# A minibinder against a ketosteroid isomerase-like protein

The binder covered a stretch of β-sheet on a ketosteroid isomerase-like protein from Actinomycetospora, together with a neighboring helix and nearby loops. Valines and aromatic residues made much of this surface hydrophobic, with acidic side chains and arginines scattered among them. Two binder helices lay against it. All structures and changes in binding were predicted, not measured.

Target sequence, which may be one domain of the protein: MSVRELIEKNLESWNAKDQAGWSALFADDATLSGPGGLRGSGPEMVATFYRLWQDAFPDNQCRAVRIVDGGSSGVLEAVFEGTHTETLRAPSGDVQATGRRVSVPFVNVCELSGDRYTDFVLYFDQVELLTQLGLIGAPVG

Starting binder: SKDQEKLFNVVKEIDEQMEEVKEEVGGNPEEEYLASKIQLKWLKRIIERFGDVIAKMSKEEREEIERIHKNQEETVARLKKKLEELAN

The predicted pose of the binder on its target:
């Protein structure tokens, strides 16, 4: 299975809200990380990462913009869209539901071995997310 | 202020993340370039949109943001040149 195929399965299972299918894409010792000090390894971290976003934005969908297949590594450029209707339990602190809809570009950098993710790193513009949630002042235009 | 602190912390994190990308992709220039170019785009947008907030930061914080911005511009330029050389 290519990195491109693994990324496509990621998006499919994520958007279908199939936690078991999504989690199965990760090696038992996979490392996951994201902004705000989000970092860990193993099945508990995979579940934590999944619930962090899916609980807070239950209607979310991720839409691919571009995939670079590097063989054993890859880059997904995508957009996360959803409504913030439940608490976002970030490592930096809980963010109570704002009711706001967001559309946030992100980049996922990954590595695979044996058809499963071994490293999975999420990047996004935290200022953009916070601005769309109303938690930081938007510039006056 | 809280906005100043949040903004500065995000900029610092983008700096750390650009170095992390380099390690994650093991020197694959196309992967590193795409991720780094997008991160630089986010940093440039932050600086442009939040100039008034940045202007109220300490001198040390403003200088750190400028250092990060220059370093990321240099990284993206180096990667672009590397990709052009590989295409030849």
């Amino acid at each position: 299975m290519s990195v491109r195929e693994l990324i496509e399965k990621n998006l499919e299972s994520w958007n279908a809200k199939d936690q078991a299918g999504w989690s199965a894409l990760f090696a038992d010792d996979a490392t996951l990380s994201g902004p705000g000090g989000l970092r860990g390894s193993g099945p508990e971290m995979v579940a934590t990462f999944y619930r962090l976003w899916q609980d807070a934005f239950p209607d979310n969908q991720c839409r691919a913009v571009r995939i670079v297949d590097g063989g054993s590594s890859g880059v997904l450029e995508a957009v996360f869209e959803g409504t913030h209707t439940e608490t976002l339990r970030a490592p930096s602190g809980d963010v109570q539901a704002t009711g706001r809809r967001v559309s946030v570009p992100f980049v996922n950098v990954c590595e695979l071995s044996g058809d499963r993710y071994t490293d999975f790193v999420l990047y996004f513009d935290q200022v953009e997310l916070l601005t769309q949630l109303g938690l930081i002042g938007a510039p006056v235009g | 202020s809280k906005d100043q602190e949040k903004l500065f912390n995000v900029v610092k994190e983008i700096d750390e993340q650009m170095e992390e990308v380099k390690e994650e992709v093991g020197g694959n220039p196309e992967e590193e370039y795409l991720a780094s170019k997008i991160q630089l785009k986010w940093l440039k947008r932050i600086i442009e949109r939040f100039g008034d907030v940045i202007a109220k930061m300490s001198k040390e914080e403003r200088e750190e943001i400028e250092r990060i911005h220059k370093n990321q511009e240099e990284t993206v330029a180096r990667l672009k040149k590397k990709l052009e050389e590989l295409a030849n």

Each trial made one edit to the baseline, the best design up to that point, and was judged against it.

## Binder helix 2 and the strands around target V68

Trial 1, E31R, was predicted to be very harmful. The binder's E31 had rested on target V68, S73, G74 and V75, hydrogen bonding to S73 and the backbone of G74. The variant could not be placed reliably, perhaps because arginine is too long for this niche and cannot replace glutamate as a hydrogen bond acceptor.

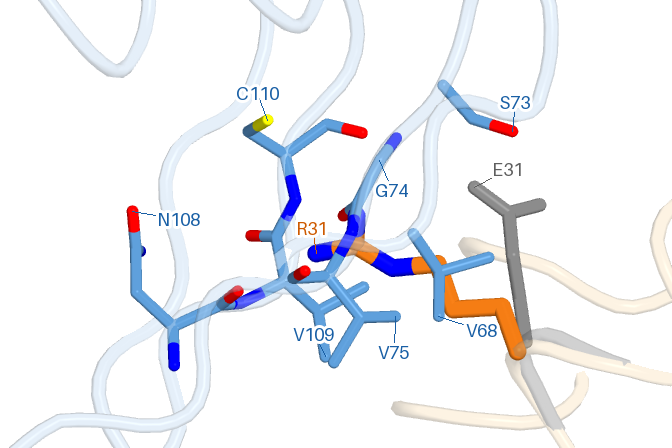
E31R laid onto the baseline pose, with the old side chain in gray, the new one in orange and target residues including V68, S73, G74 and V75 in blue. These views use one predicted model apiece and draw its polar contacts as dashes; some don't hold up in repeat predictions, and the text doesn't count them.

In trial 2, E30W underperformed badly in silico. The glutamate had leaned on target V68. Although tryptophan might seem a good partner for valine, no dependable model of the complex emerged, and the old contact alone did not explain so large a loss.

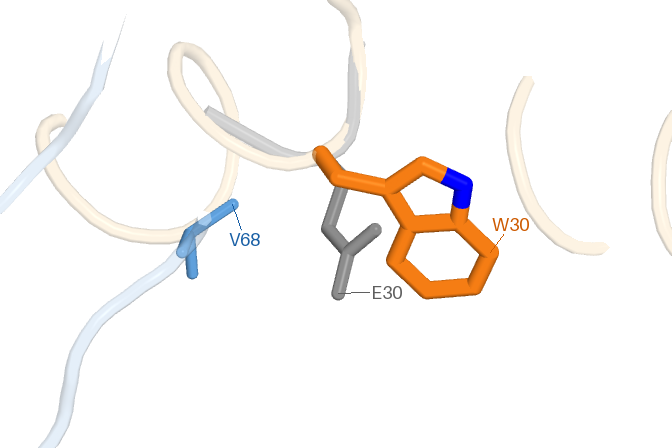
E30W overlaid on the baseline pose beside target V68.

Trial 3 tested L34K, which was predicted to be severely damaging. The leucine had lain against target R66 and V75. The variant's placement was uncertain, but lysine would probably bring a positive charge close to that arginine while covering the valine less well.

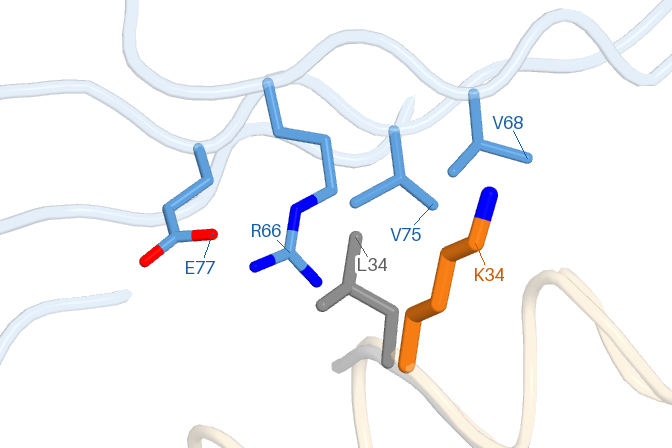
L34K laid onto the baseline pose near target R66, V68, V75 and E77.

## The two ends of the interface

In trial 4, K6I outperformed the baseline in silico. The lysine, early in binder helix 1, had hydrogen bonded to the backbone of target L135, whereas isoleucine settled against target I136. A nonpolar contact may be worth more here than a hydrogen bond from a flexible side chain. K6I was carried forward.

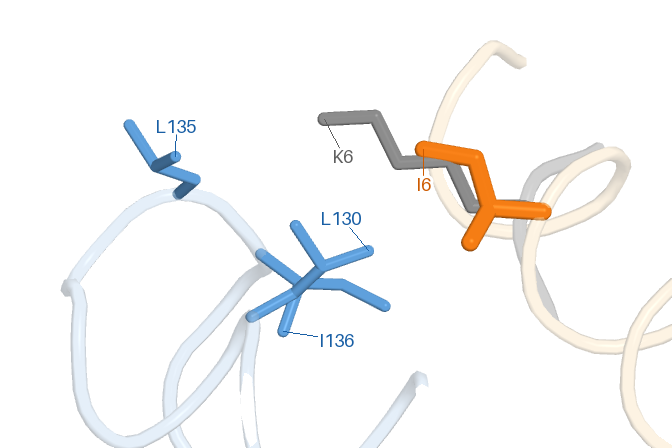
K6I with target L130, L135 and I136.

Trial 5, L34E, was predicted to be highly harmful. Glutamate could in principle have paired with target R66, yet the variant had no trustworthy binding mode. Since both charges fared poorly at this position, the likely common cause was the loss of leucine's hydrophobic contact with target V75 and the stem of R66.

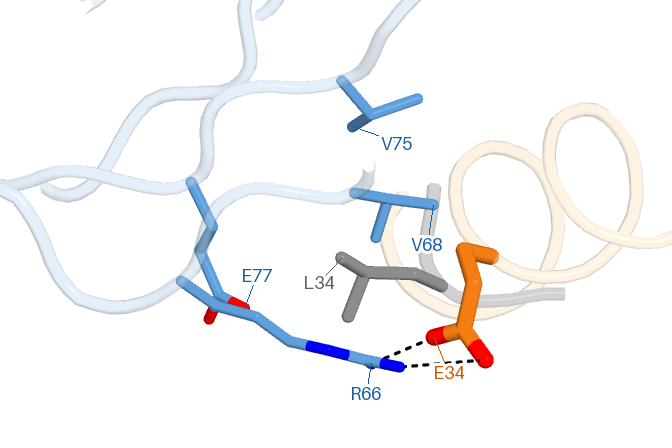
L34E with target R66, V68, V75 and E77.

Trial 6 made E24K, which was predicted to be strongly advantageous. This helix 1 glutamate had touched target V109 and V121 while sitting close to the acidic E111 and D119. Lysine kept the valine contacts and formed a salt bridge with D119, so the gain probably came from turning repulsion into attraction. Elsewhere, a hydrogen bond from binder E31 to the backbone of target G70 disappeared. E24K joined K6I in the baseline.

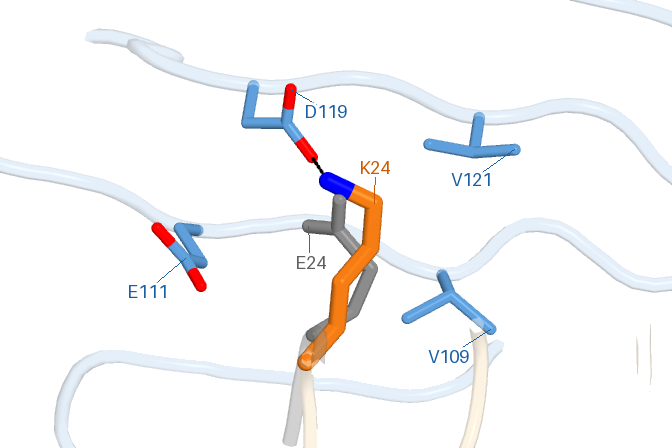
E24K among target V109, E111, D119 and V121.

In trial 7, I6A underperformed by a wide margin in silico. The isoleucine had met target I136, and with alanine the binder's position became uncertain. A lone methyl group was presumably too short to reach that partner.

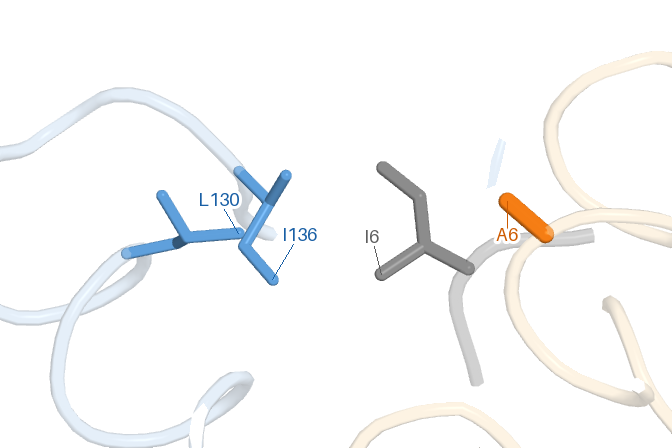
I6A beside target L130 and I136.

## Around target Y123 and D125

Trial 8, E20P, was predicted to be very damaging. The binder's E20 had formed a salt bridge with target R39 and had both hydrogen bonded to and rested on Y123. Proline only grazed the tyrosine and, lacking a backbone amide hydrogen, may also have disturbed helix 1. Binder K24 gained packing against target D119 and binder E31 regained its bond to target G70, while binder L34 lost contact with target E77.

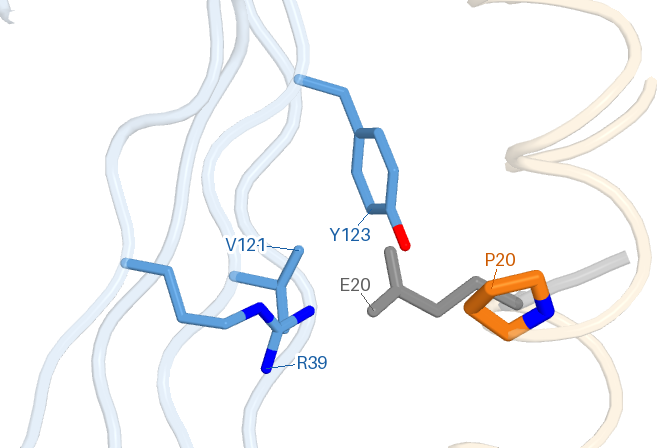
E20P with target R39, V121 and Y123.

In trial 9, I46V was predicted to be harmful, though less drastically. The helix 2 isoleucine had spanned target D125 and V127, but valine reached only V127. Removing one carbon seemingly left this patch less well filled.

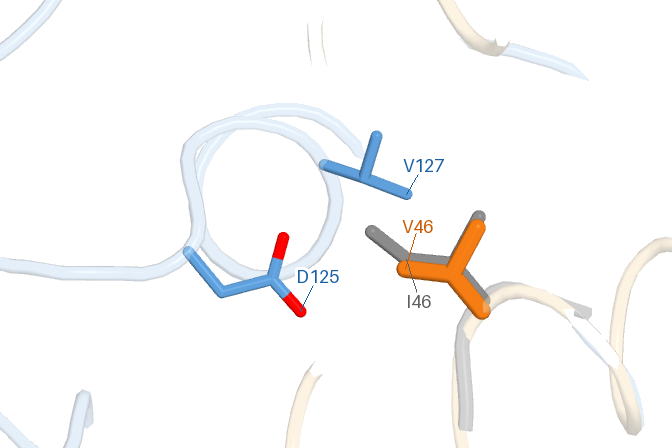
I46V next to target D125 and V127.

Trial 10 introduced E20W, which greatly underperformed in silico. Tryptophan still lay against target Y123 but made neither the hydrogen bond to it nor the salt bridge with R39. Binder K24 and E31 gained the same contacts as in the proline variant. Covering the tyrosine apparently could not make up for the missing polar interactions.

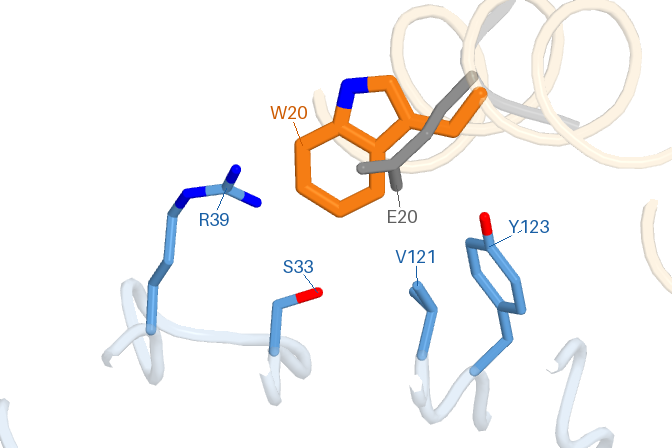
E20W with target S33, R39, V121 and Y123.

Trial 11, E20K, was predicted to be strongly harmful. Lysine scarcely reached target Y123, and its charge could not pair with target R39. Taken with the proline and tryptophan results, this suggested that the position depended on glutamate's carboxylate. The charge reversal that had suited binder position 24, one turn away, faced different neighbors here.

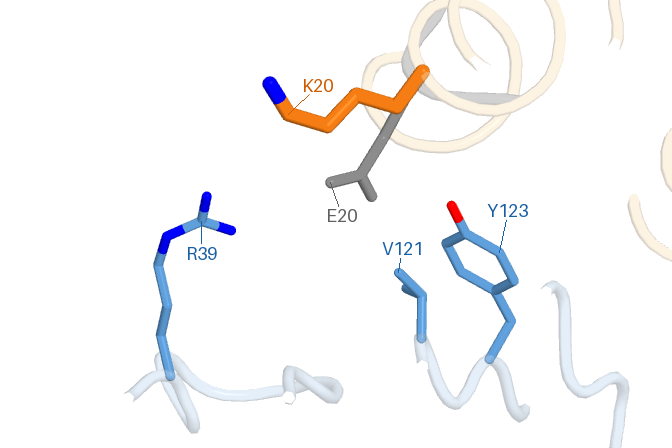
E20K near target R39, V121 and Y123.

## The target's G36 loop and the face of binder helix 2

In trial 12, E13L was predicted to be highly damaging. The helix 1 glutamate had sat against target P35 and hydrogen bonded to Q126 and the backbone of G36, linking a target helix and loop. Leucine's side chain can make neither bond, which may be why no reliable arrangement of the complex was found.

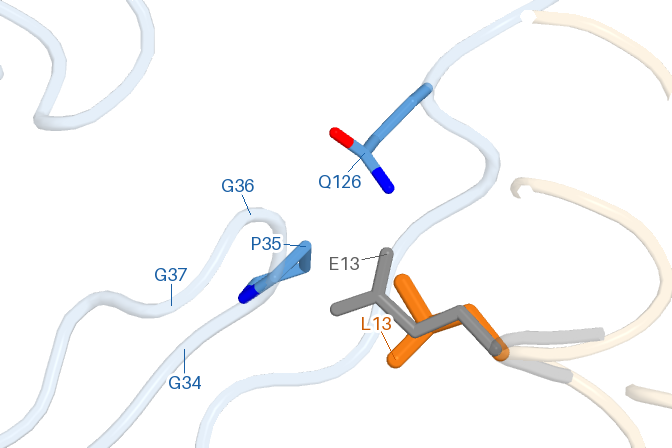
E13L superimposed on the baseline pose, with target G34, P35, G36, G37 and Q126.

Trial 13, W42M, underperformed heavily in silico. The binder's tryptophan had stretched across target F106, V107, Y123, F124 and D125 in the middle of the site. The methionine variant could not be positioned with confidence. Its thin, flexible side chain was probably a poor substitute for a broad, rigid ring system.

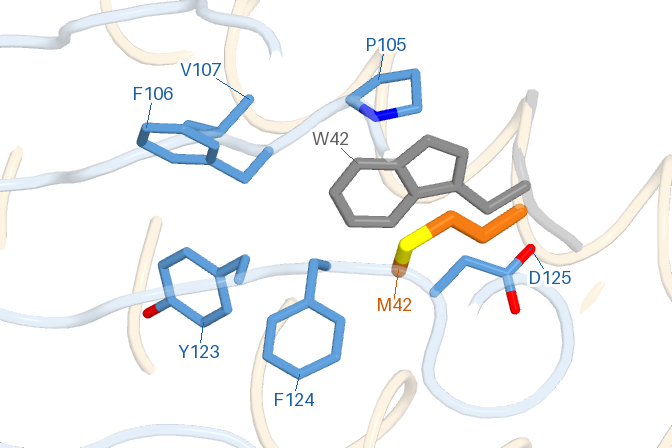
W42M with target P105, F106, V107, Y123, F124 and D125.

Trial 14 tested E30D, which was predicted to be harmless, leaving the design about level with the baseline. The shorter aspartate only brushed target V68, so close packing there seemed dispensable. The contrast with tryptophan suggested that modest size or negative charge mattered more. The baseline kept E30.

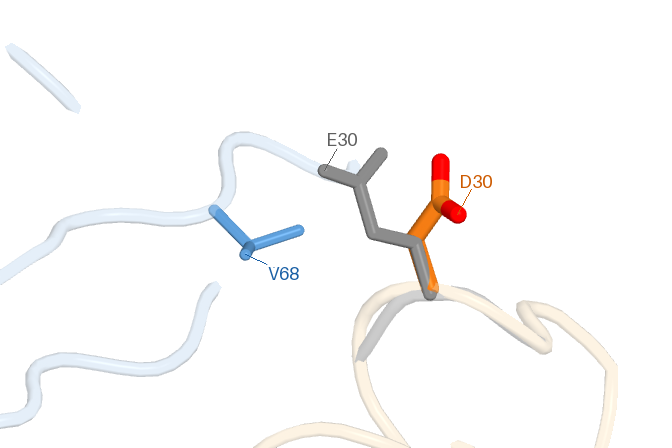
E30D beside target V68.

In trial 15, W42I was predicted to be severely harmful. Isoleucine held on to target F124 and D125 but no longer reached F106, V107 or Y123. Binder I38 traded target E77 for F106, binder I6 came off target I136, and binder K37 moved away from the like charge of target R66. As with methionine, a smaller hydrophobic residue appeared unable to fill the tryptophan's place.

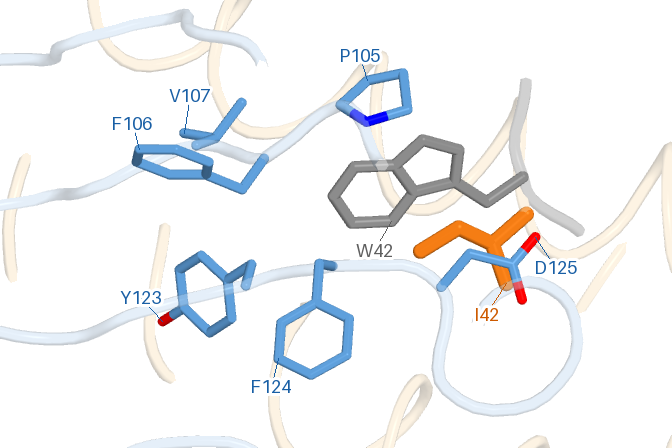
W42I among target P105, F106, V107, Y123, F124 and D125.

## Target V127 and the neighboring strand

Trial 16, V10R, underperformed sharply in silico. The helix 1 valine had nestled against target Q126 and V127. Arginine touched the same residues, and binder W42 even gained contact with target P105, so the contacts did not account for the result. Placing a long, charged side chain against a nonpolar one may have been costly.

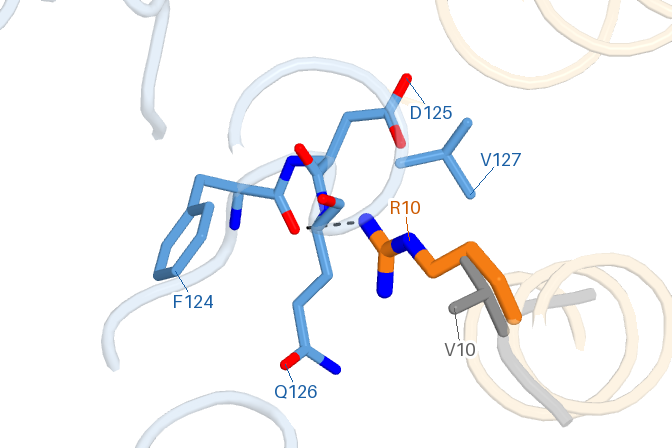
V10R with target F124, D125, Q126 and V127.

Trial 17, Q39L, was predicted to be helpful. The helix 2 glutamine had hardly met target Y123, whereas leucine packed against it, plausibly giving the aromatic ring a better hydrophobic partner. Binder W42 also picked up target P105, while binder L34 and I46 lost their respective contacts with target E77 and D125. Q39L was added to the baseline.

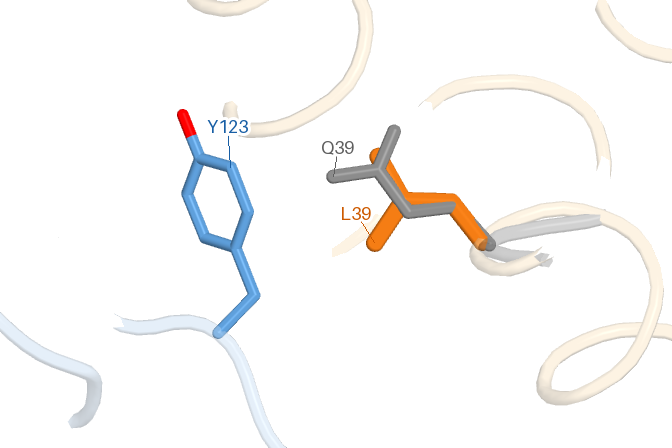
Q39L next to target Y123.

In trial 18, V10Y was predicted to be very damaging. Tyrosine kept the valine's contact with target V127 but not with Q126, and binder D3 lost its packing against target I136. Arginine and tyrosine differ in chemistry but are both much larger than valine, so limited room was a plausible explanation for both results.

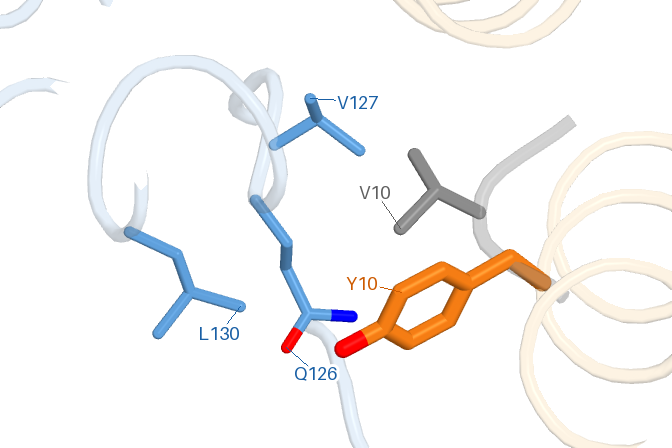
V10Y with target Q126, V127 and L130.

## The whole interface

The best design carried K6I, E24K and Q39L, and it far outperformed the starting binder in silico.

Its sequence: SKDQEILFNVVKEIDEQMEEVKEKVGGNPEEEYLASKILLKWLKRIIERFGDVIAKMSKEEREEIERIHKNQEETVARLKKKLEELAN

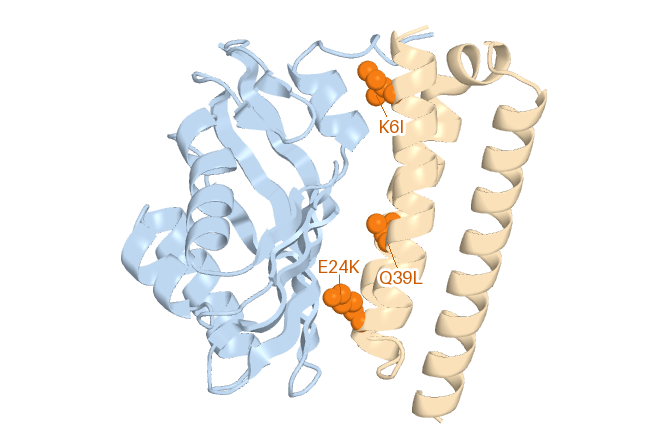
The whole final complex, with the target in pale blue, the binder in pale orange and the side chains changed by K6I, E24K and Q39L as orange spheres.

The predictions favored a hydrophobic center built on a large aromatic residue, binder W42, with leucine at binder position 39 against target Y123. Around it they favored aliphatic side chains of fitting size: isoleucine at 6 for target I136, a compact valine at 10 and isoleucine at 46 for target V127, and leucine at 34 for target V75.

The favored polar residues matched their local partners. Binder position 24 did better with lysine, facing target D119. Glutamate was preferred at binder positions 13, 20 and 31, hydrogen bonding to target G36 and Q126, to Y123, and to S73 and G74, respectively. The salt bridge from binder E20 to target R39 appeared in earlier models but not in the final one, making it the less certain part of that residue's role.

On the binder, the predictions argued against shrinking positions 6, 42 or 46, adding bulk at 10 or 30, putting either charge at 34, leaving an acid at 24, and exchanging the hydrogen-bonding glutamates for nonpolar or positively charged residues.